The target was phosphopantetheine adenylyltransferase, with the sequence: MKTVITYGTFDMFHIGHLNLLKRAKKLGDKLIVAVSTDEFNSLKNKKSVICYEQRAKIVSHIDCVDKVIAENSWEQKIQDIQKYNIDIFAIGDDWLGKFDFLKEFCEVVYLERTKNVSTSNLKNKIGQINELL

The starting design was a minibinder of 94 residues: GIFSQKELKKIAKKLVKKLKKFKKEMNKYVQENPKKIDDNPDMEEEVKDLFVLLMKLLFIKFHFKNGKITEKSVKKFAKLLLKFKKMLEYIMSQ

This is the structural model for those sequences.
């Protein structure tokens, strides 16, 4: 049995998020998804439209997701790999190469992202619509 | 190596204290300057690299706490900590 973990904010959940989670699930038998808390996102210079509780709840209802945990610290990725006996660390390829130091503990996979879909693009489109109103 | 376990532990503790200081400075800067980061795509990538470097340092710190202190690991921590400091100073100067 192979356990996969992936990390993200999953703000304004969209098809790109779903495709990423499906790709991660295909790598193993169990998918754990760590959703960044609002407090931790602040430390990363990220602001979300949807609060952590709702983002985590939405992700927990995605069919391929077996478990949702909170990510609230920089230390957590390494701690989670040990705590949950992670076989595969998967993350979007916008981080390509940056987590290779984790290869000491588990397989590291960089997942292809869906082109032209992101929370930032959605926010920009909403802002452009609001300017026209 | 040339350092006793006691000396290595003392050096590691001093380096960890410096990391805590730089982490505080990073957190403050990032929280107080969102527009400087958001308005500059090259800065976004630099900030990602800074976060990764922090995670690498915290990984070595985890091993220090679990009694796995070697001259090699202390040397690696010191090198990465200097890189973190320089990168943070660069980011803050933009």
């Amino acid at each position: 049995m192979k356990t996969v973990i992936t990390y993200g904010t999953f703000d304004m959940f969209h098809i790109g998020h779903l495709n990423l989670l499906k790709r991660a699930k295909k790598l193993g038998d169990k998918l754990i998804v760590a959703v960044s808390t609002d407090e931790f996102n602040s430390l990363k210079n990220k602001k979300s439209v949807i609060c952590y509780e709702q983002r985590a709840k939405i992700v927990s209802h995605i069919d391929c997701v077996d478990k949702v945990i909170a990510e609230n610290s920089w230390e957590q990725k390494i701690q989670d790999i040990q705590k949950y006996n992670i076989d595969i660390f998967a993350i979007g390829d916008d981080w390509l190469g940056k987590f290779d130091f984790l290869k000491e503990f588990c397989e590291v996979v960089y997942l292809e992202r869906t082109k032209n879909v992101s929370t930032s693009n959605l926010k920009n489109k909403i802002g452009q619509i609001n300017e026209l109103l | 190596g040339i350092f006793s376990q006691k000396e290595l532990k003392k050096i590691a503790k001093k380096l960890v204290k410096k990391l805590k200081k730089f982490k505080k400075e990073m957190n403050k800067y990032v929280q107080e300057n969102p527009k400087k980061i958001d308005d500059n795509p090259d800065m976004e990538e630099e900030v990602k690299d800074l976060f990764v470097l922090l995670m690498k340092l915290l990984f070595i710190k985890f091993h220090f706490k679990n009694g796995k202190i070697t001259e090699k690991s202390v040397k690696k921590f010191a090198k990465l900590l200097l890189k973190f400091k320089k990168m943070l100073e660069y980011i803050m100067s933009q």

In the starting model, binder helices 1 and 2 met target L43 and N45, while helix 3 ran across an aromatic surface formed by target W74, W95, F99, F101 and F105. Target E75, D94 and K98 formed salt bridges with the binder. All structures were computed rather than measured, as was each mutation's effect on binding.

The first round combined Q31F, K48M and F62V, and the variant ranked far worse than the start. Binder K48 had paired with target D94 and lain against W95, binder F62 had contacted target Q82, and binder Q31 had only grazed target S42 and L43. The variant could not be placed reliably on the target, and no single mutation could be blamed.

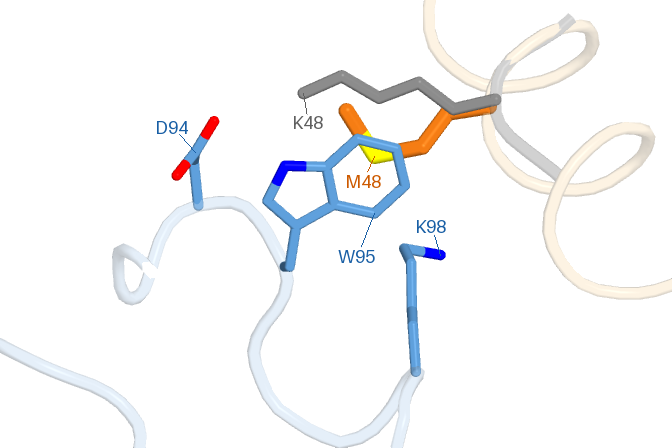
Binder K48M is shown with target D94, W95 and K98, with the old side chain gray, the new one orange and target residues blue. Throughout, dashed lines are the polar contacts of just the one model drawn; the text follows the consensus of the predictions, so the two can differ.

With L54E in round two, predicted affinity fell sharply. Binder L54 had rested against target W74, and the variant gave no dependable complex. The likely cause was the cost of burying a carboxylate beside the indole ring.

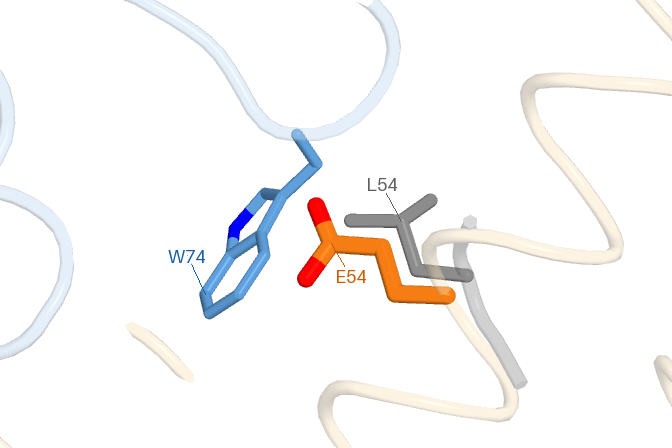
Binder L54E is shown beside target W74.

Round three introduced K23Y, V30L and Q31Y, which together were predicted to be very harmful. Tyrosine could not reproduce the salt bridge from binder K23 to target E75, and the other mutations added bulk near target S42, L43 and N45. Without a trustworthy bound model, these explanations remained tentative.

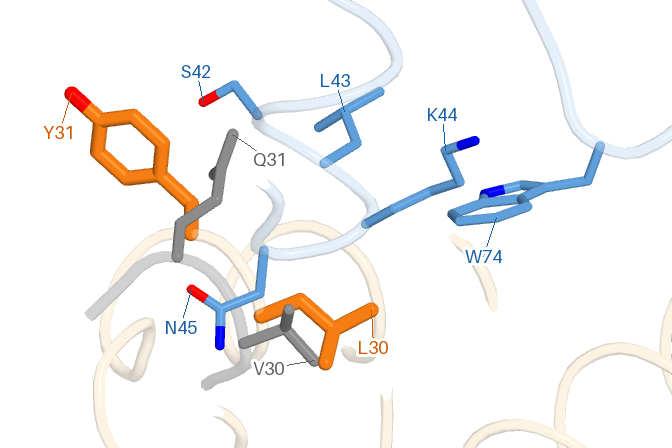
Binder V30L and Q31Y are shown with target S42, L43, K44, N45 and W74.

The fourth variant, carrying N27L, V52M and L58H, also ranked far worse. Binder N27 had contacted target L43, binder V52 target W95 and K98, and binder L58 target W74 and E75. No clear binding mode emerged to show which change mattered.

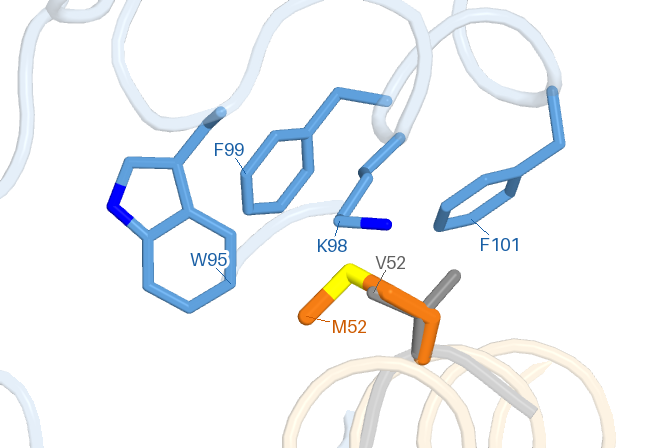
Binder V52M is shown among target W95, K98, F99 and F101.

In round five, K23I, F51L and L58I gave a design predicted to bind much more weakly. It lacked the lysine that had paired with target E75, and the side chains at binder positions 51 and 58, both formerly against target W74, changed shape. Its placement was uncertain, so either effect might have contributed.

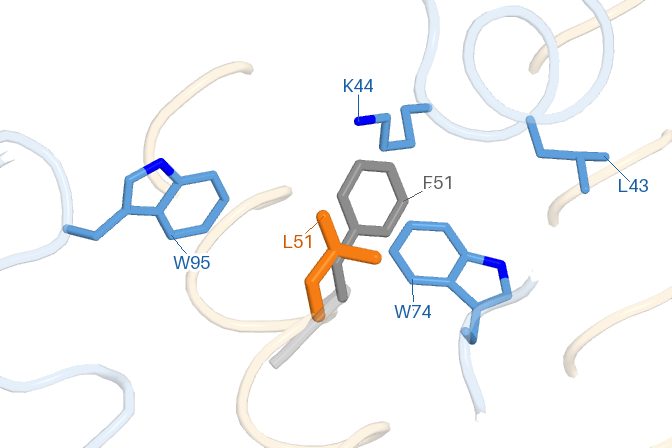
Binder F51L is shown with target L43, K44, W74 and W95, with the variant superimposed on the earlier design's pose.

Round six tested L58Y, which was predicted to be harmless. Leucine had touched target W74 and E75, whereas tyrosine touched only W74. An aromatic ring apparently served about as well here, and the starting design remained the current lead.

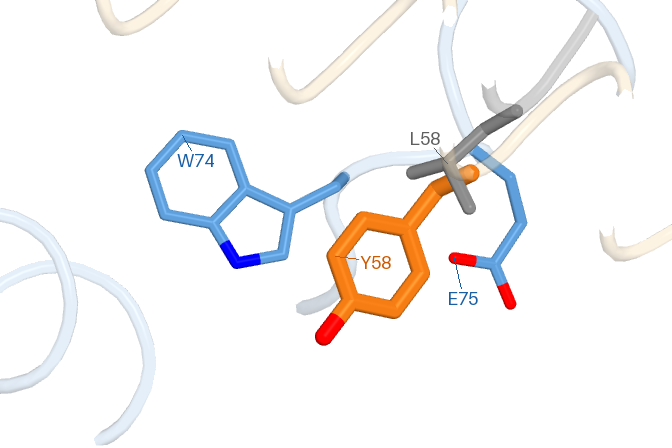
Binder L58Y is shown with target W74 and E75.

V52F, in round seven, lowered predicted affinity. Phenylalanine kept valine's contacts with target W95 and K98 and reached F99, while binder Q31 settled against target L43. However, the salt bridges from binder E45 to target K98 and binder K48 to target D94 disappeared, and binder M55 left target W74. The larger ring probably gained local contact at the expense of the fit along helix 3.

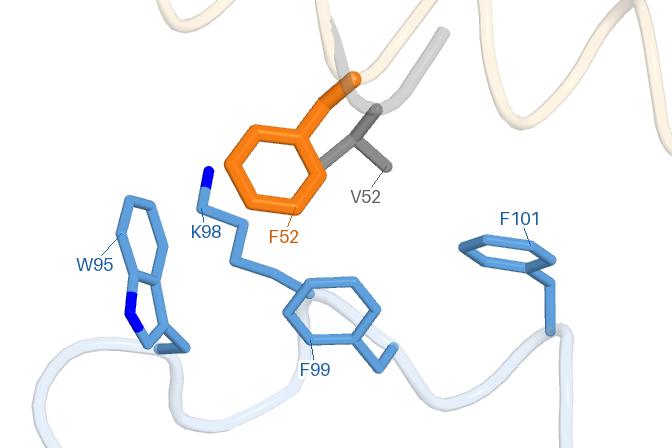
Binder V52F is shown among target W95, K98, F99 and F101.

F51Q, in round eight, raised predicted affinity. Phenylalanine had lain against target K44 and W74, and glutamine retained the W74 contact. Binder N27 gained a hydrogen bond to target W74 and binder Q31 came against target L43, although binder K48 lost its salt bridge to target D94. A slimmer, polar side chain may have let helix 1 sit more favorably. This variant became the current lead.

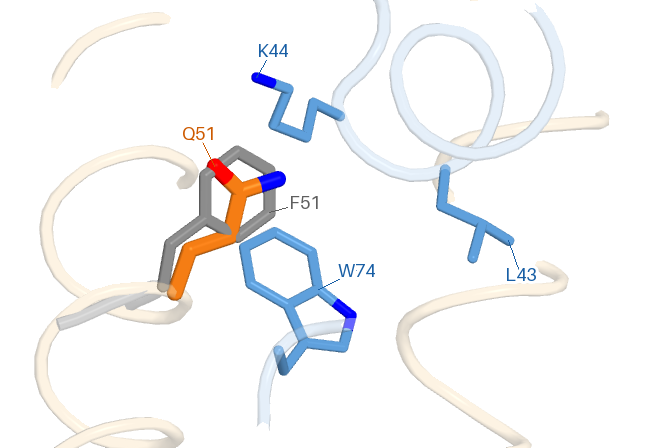
Binder F51Q is shown with target L43, K44 and W74.

Round nine added M26E, D49A and L54G, and the result ranked far below the current lead. Binder M26 and L54 had both covered target W74, and binder D49 had paired with target K98. No reliable complex was obtained, plausibly because hydrophobic packing and a salt bridge were removed together.

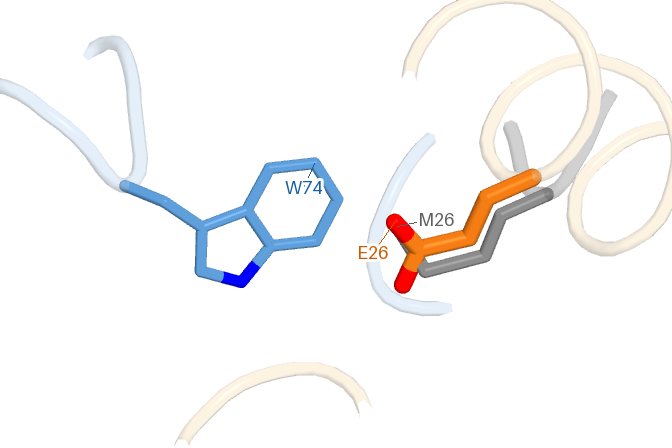
Binder M26E is shown beside target W74.

In round ten, V52D was predicted to weaken binding severely. Valine had fitted against target W95 and K98, but the aspartate variant had no well-defined position on the target. The nearby lysine presumably could not compensate for placing a charge in a largely nonpolar site.

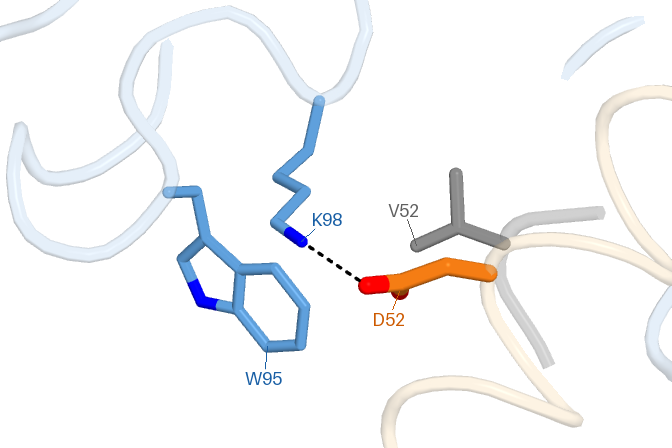
Binder V52D is shown with target W95 and K98.

The F59A variant of round eleven was predicted to bind more tightly. In the current lead, binder F59 had contacted target I78, F101, E104 and F105. Alanine kept F101 and F105, and binder M55 newly reached target F101. Removing the ring may have allowed helix 3 to seat better against this aromatic patch. F59A was carried forward with F51Q.

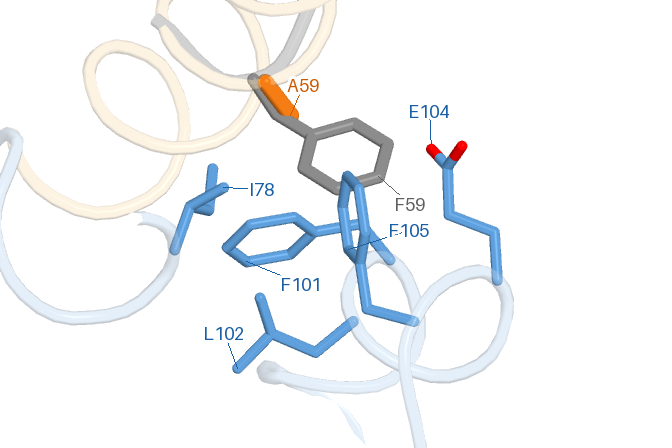
Binder F59A is shown with target I78, F101, L102, E104 and F105.

Round twelve brought together Q31L, K56H and H63N, and the variant ranked better. Binder Q31 had by then formed a hydrogen bond to target S42, which leucine exchanged for packing while staying against target L43. Binder H56 contacted target F101, as lysine had. Binder N63 preserved histidine's hydrogen bond to target E104 and its contact with F105, but no longer packed against E104. The gain could not be assigned to any one mutation, and all three entered the current lead.

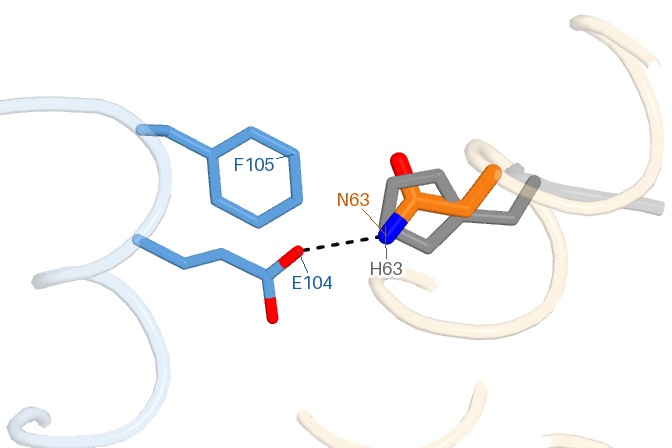
Binder H63N is shown with target E104 and F105.

D38N left predicted affinity essentially unchanged in round thirteen. Both aspartate and asparagine formed a hydrogen bond to target N45, suggesting that the charge was dispensable. The mutation was not retained.

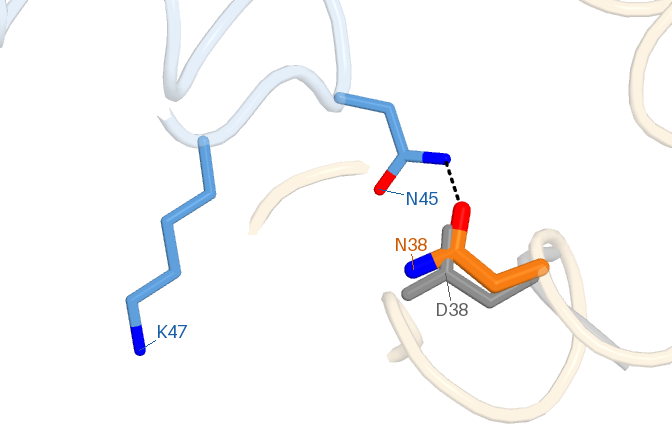
Binder D38N is shown with target N45 and K47.

Round fourteen combined L31F, V52M and L54I, and predicted affinity dropped steeply. Binder F31 made no lasting contact where leucine had touched target S42 and L43. Binder M52 added target F99 to valine's contacts, and binder I54 stayed against target W74. The hydrogen bond from binder Q51 moved from the backbone of target L43 to that of K44. These changes suggested a disturbed fit, although the mutations were not separated.

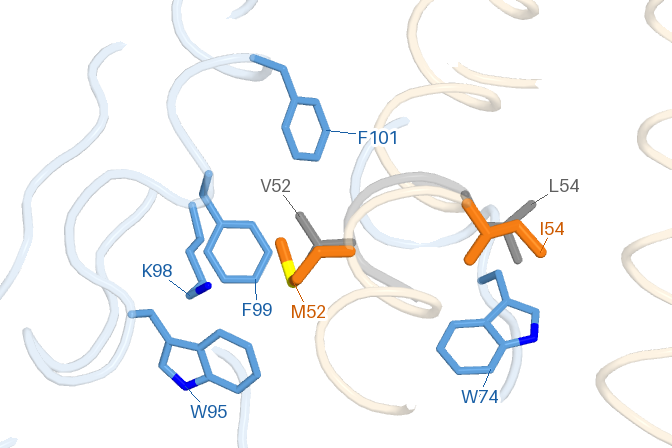
Binder V52M and L54I are shown with target W74, W95, K98, F99 and F101.

Q51M, H56M and N63W, in round fifteen, were together predicted to be strongly harmful. Binder M51 touched target K44 and W74, but its side chain could not donate glutamine's hydrogen bond to the target L43 backbone. Binder M56 remained against target F101, and binder W63 kept the hydrogen bond to target E104 while lying against E104 and F105. Binder M55 lost contact with target W74. That loss and the missing backbone bond were plausible causes, but neither was isolated.

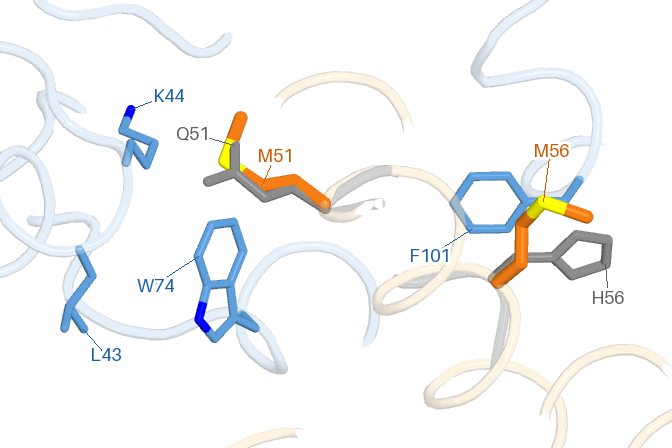
Binder Q51M and H56M are shown with target L43, K44, W74 and F101.

In round sixteen, L31I ranked about level with the current lead. Isoleucine kept the contact with target L43 but not S42, which suggested that the latter contributed little. Leucine was retained.

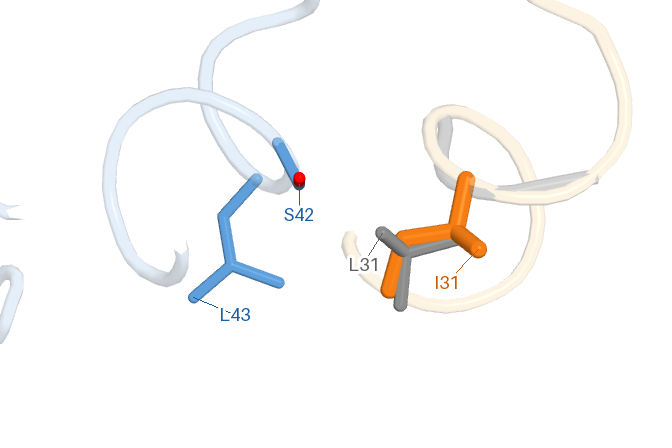
Binder L31I is shown with target S42 and L43.

The best design overall came from round twelve and carried Q31L, F51Q, K56H, F59A and H63N. It ranked far better than the start, and its interface was modelled with confidence. Its sequence was: GIFSQKELKKIAKKLVKKLKKFKKEMNKYVLENPKKIDDNPDMEEEVKDLQVLLMHLLAIKFNFKNGKITEKSVKKFAKLLLKFKKMLEYIMSQ

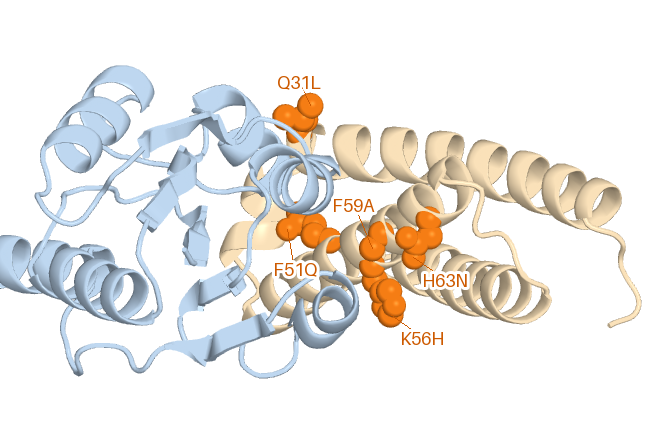
The whole final complex is shown with the target pale blue, the binder pale orange and the side chains that differ from the start as orange spheres.

Taken together, the predictions favored a binder that surrounded target W74 with the nonpolar side chains of M26, L54, M55 and L58, with tyrosine tolerated at 58. They preferred glutamine to phenylalanine at binder position 51, where it could both touch target W74 and bond to the L43 backbone. Compact side chains suited the rest of the aromatic surface, with valine at binder position 52 against target W95 and K98, and alanine at 59 against target I78, F101 and F105.

Around this core, the best-ranked designs had leucine or isoleucine at binder position 31, and hydrogen-bonding side chains at 38 and 63 for target N45 and E104. The best design also kept salt bridges from binder K23 to target E75 and from binder E45 and D49 to target K98, although none of these binder residues was mutated alone. The predictions argued most clearly against acidic residues at binder positions 52 and 54, and against phenylalanine at 51, 52 and 59. Aromatic residues at binder position 31 appeared only in poorly ranked combinations, a less certain reason to avoid them.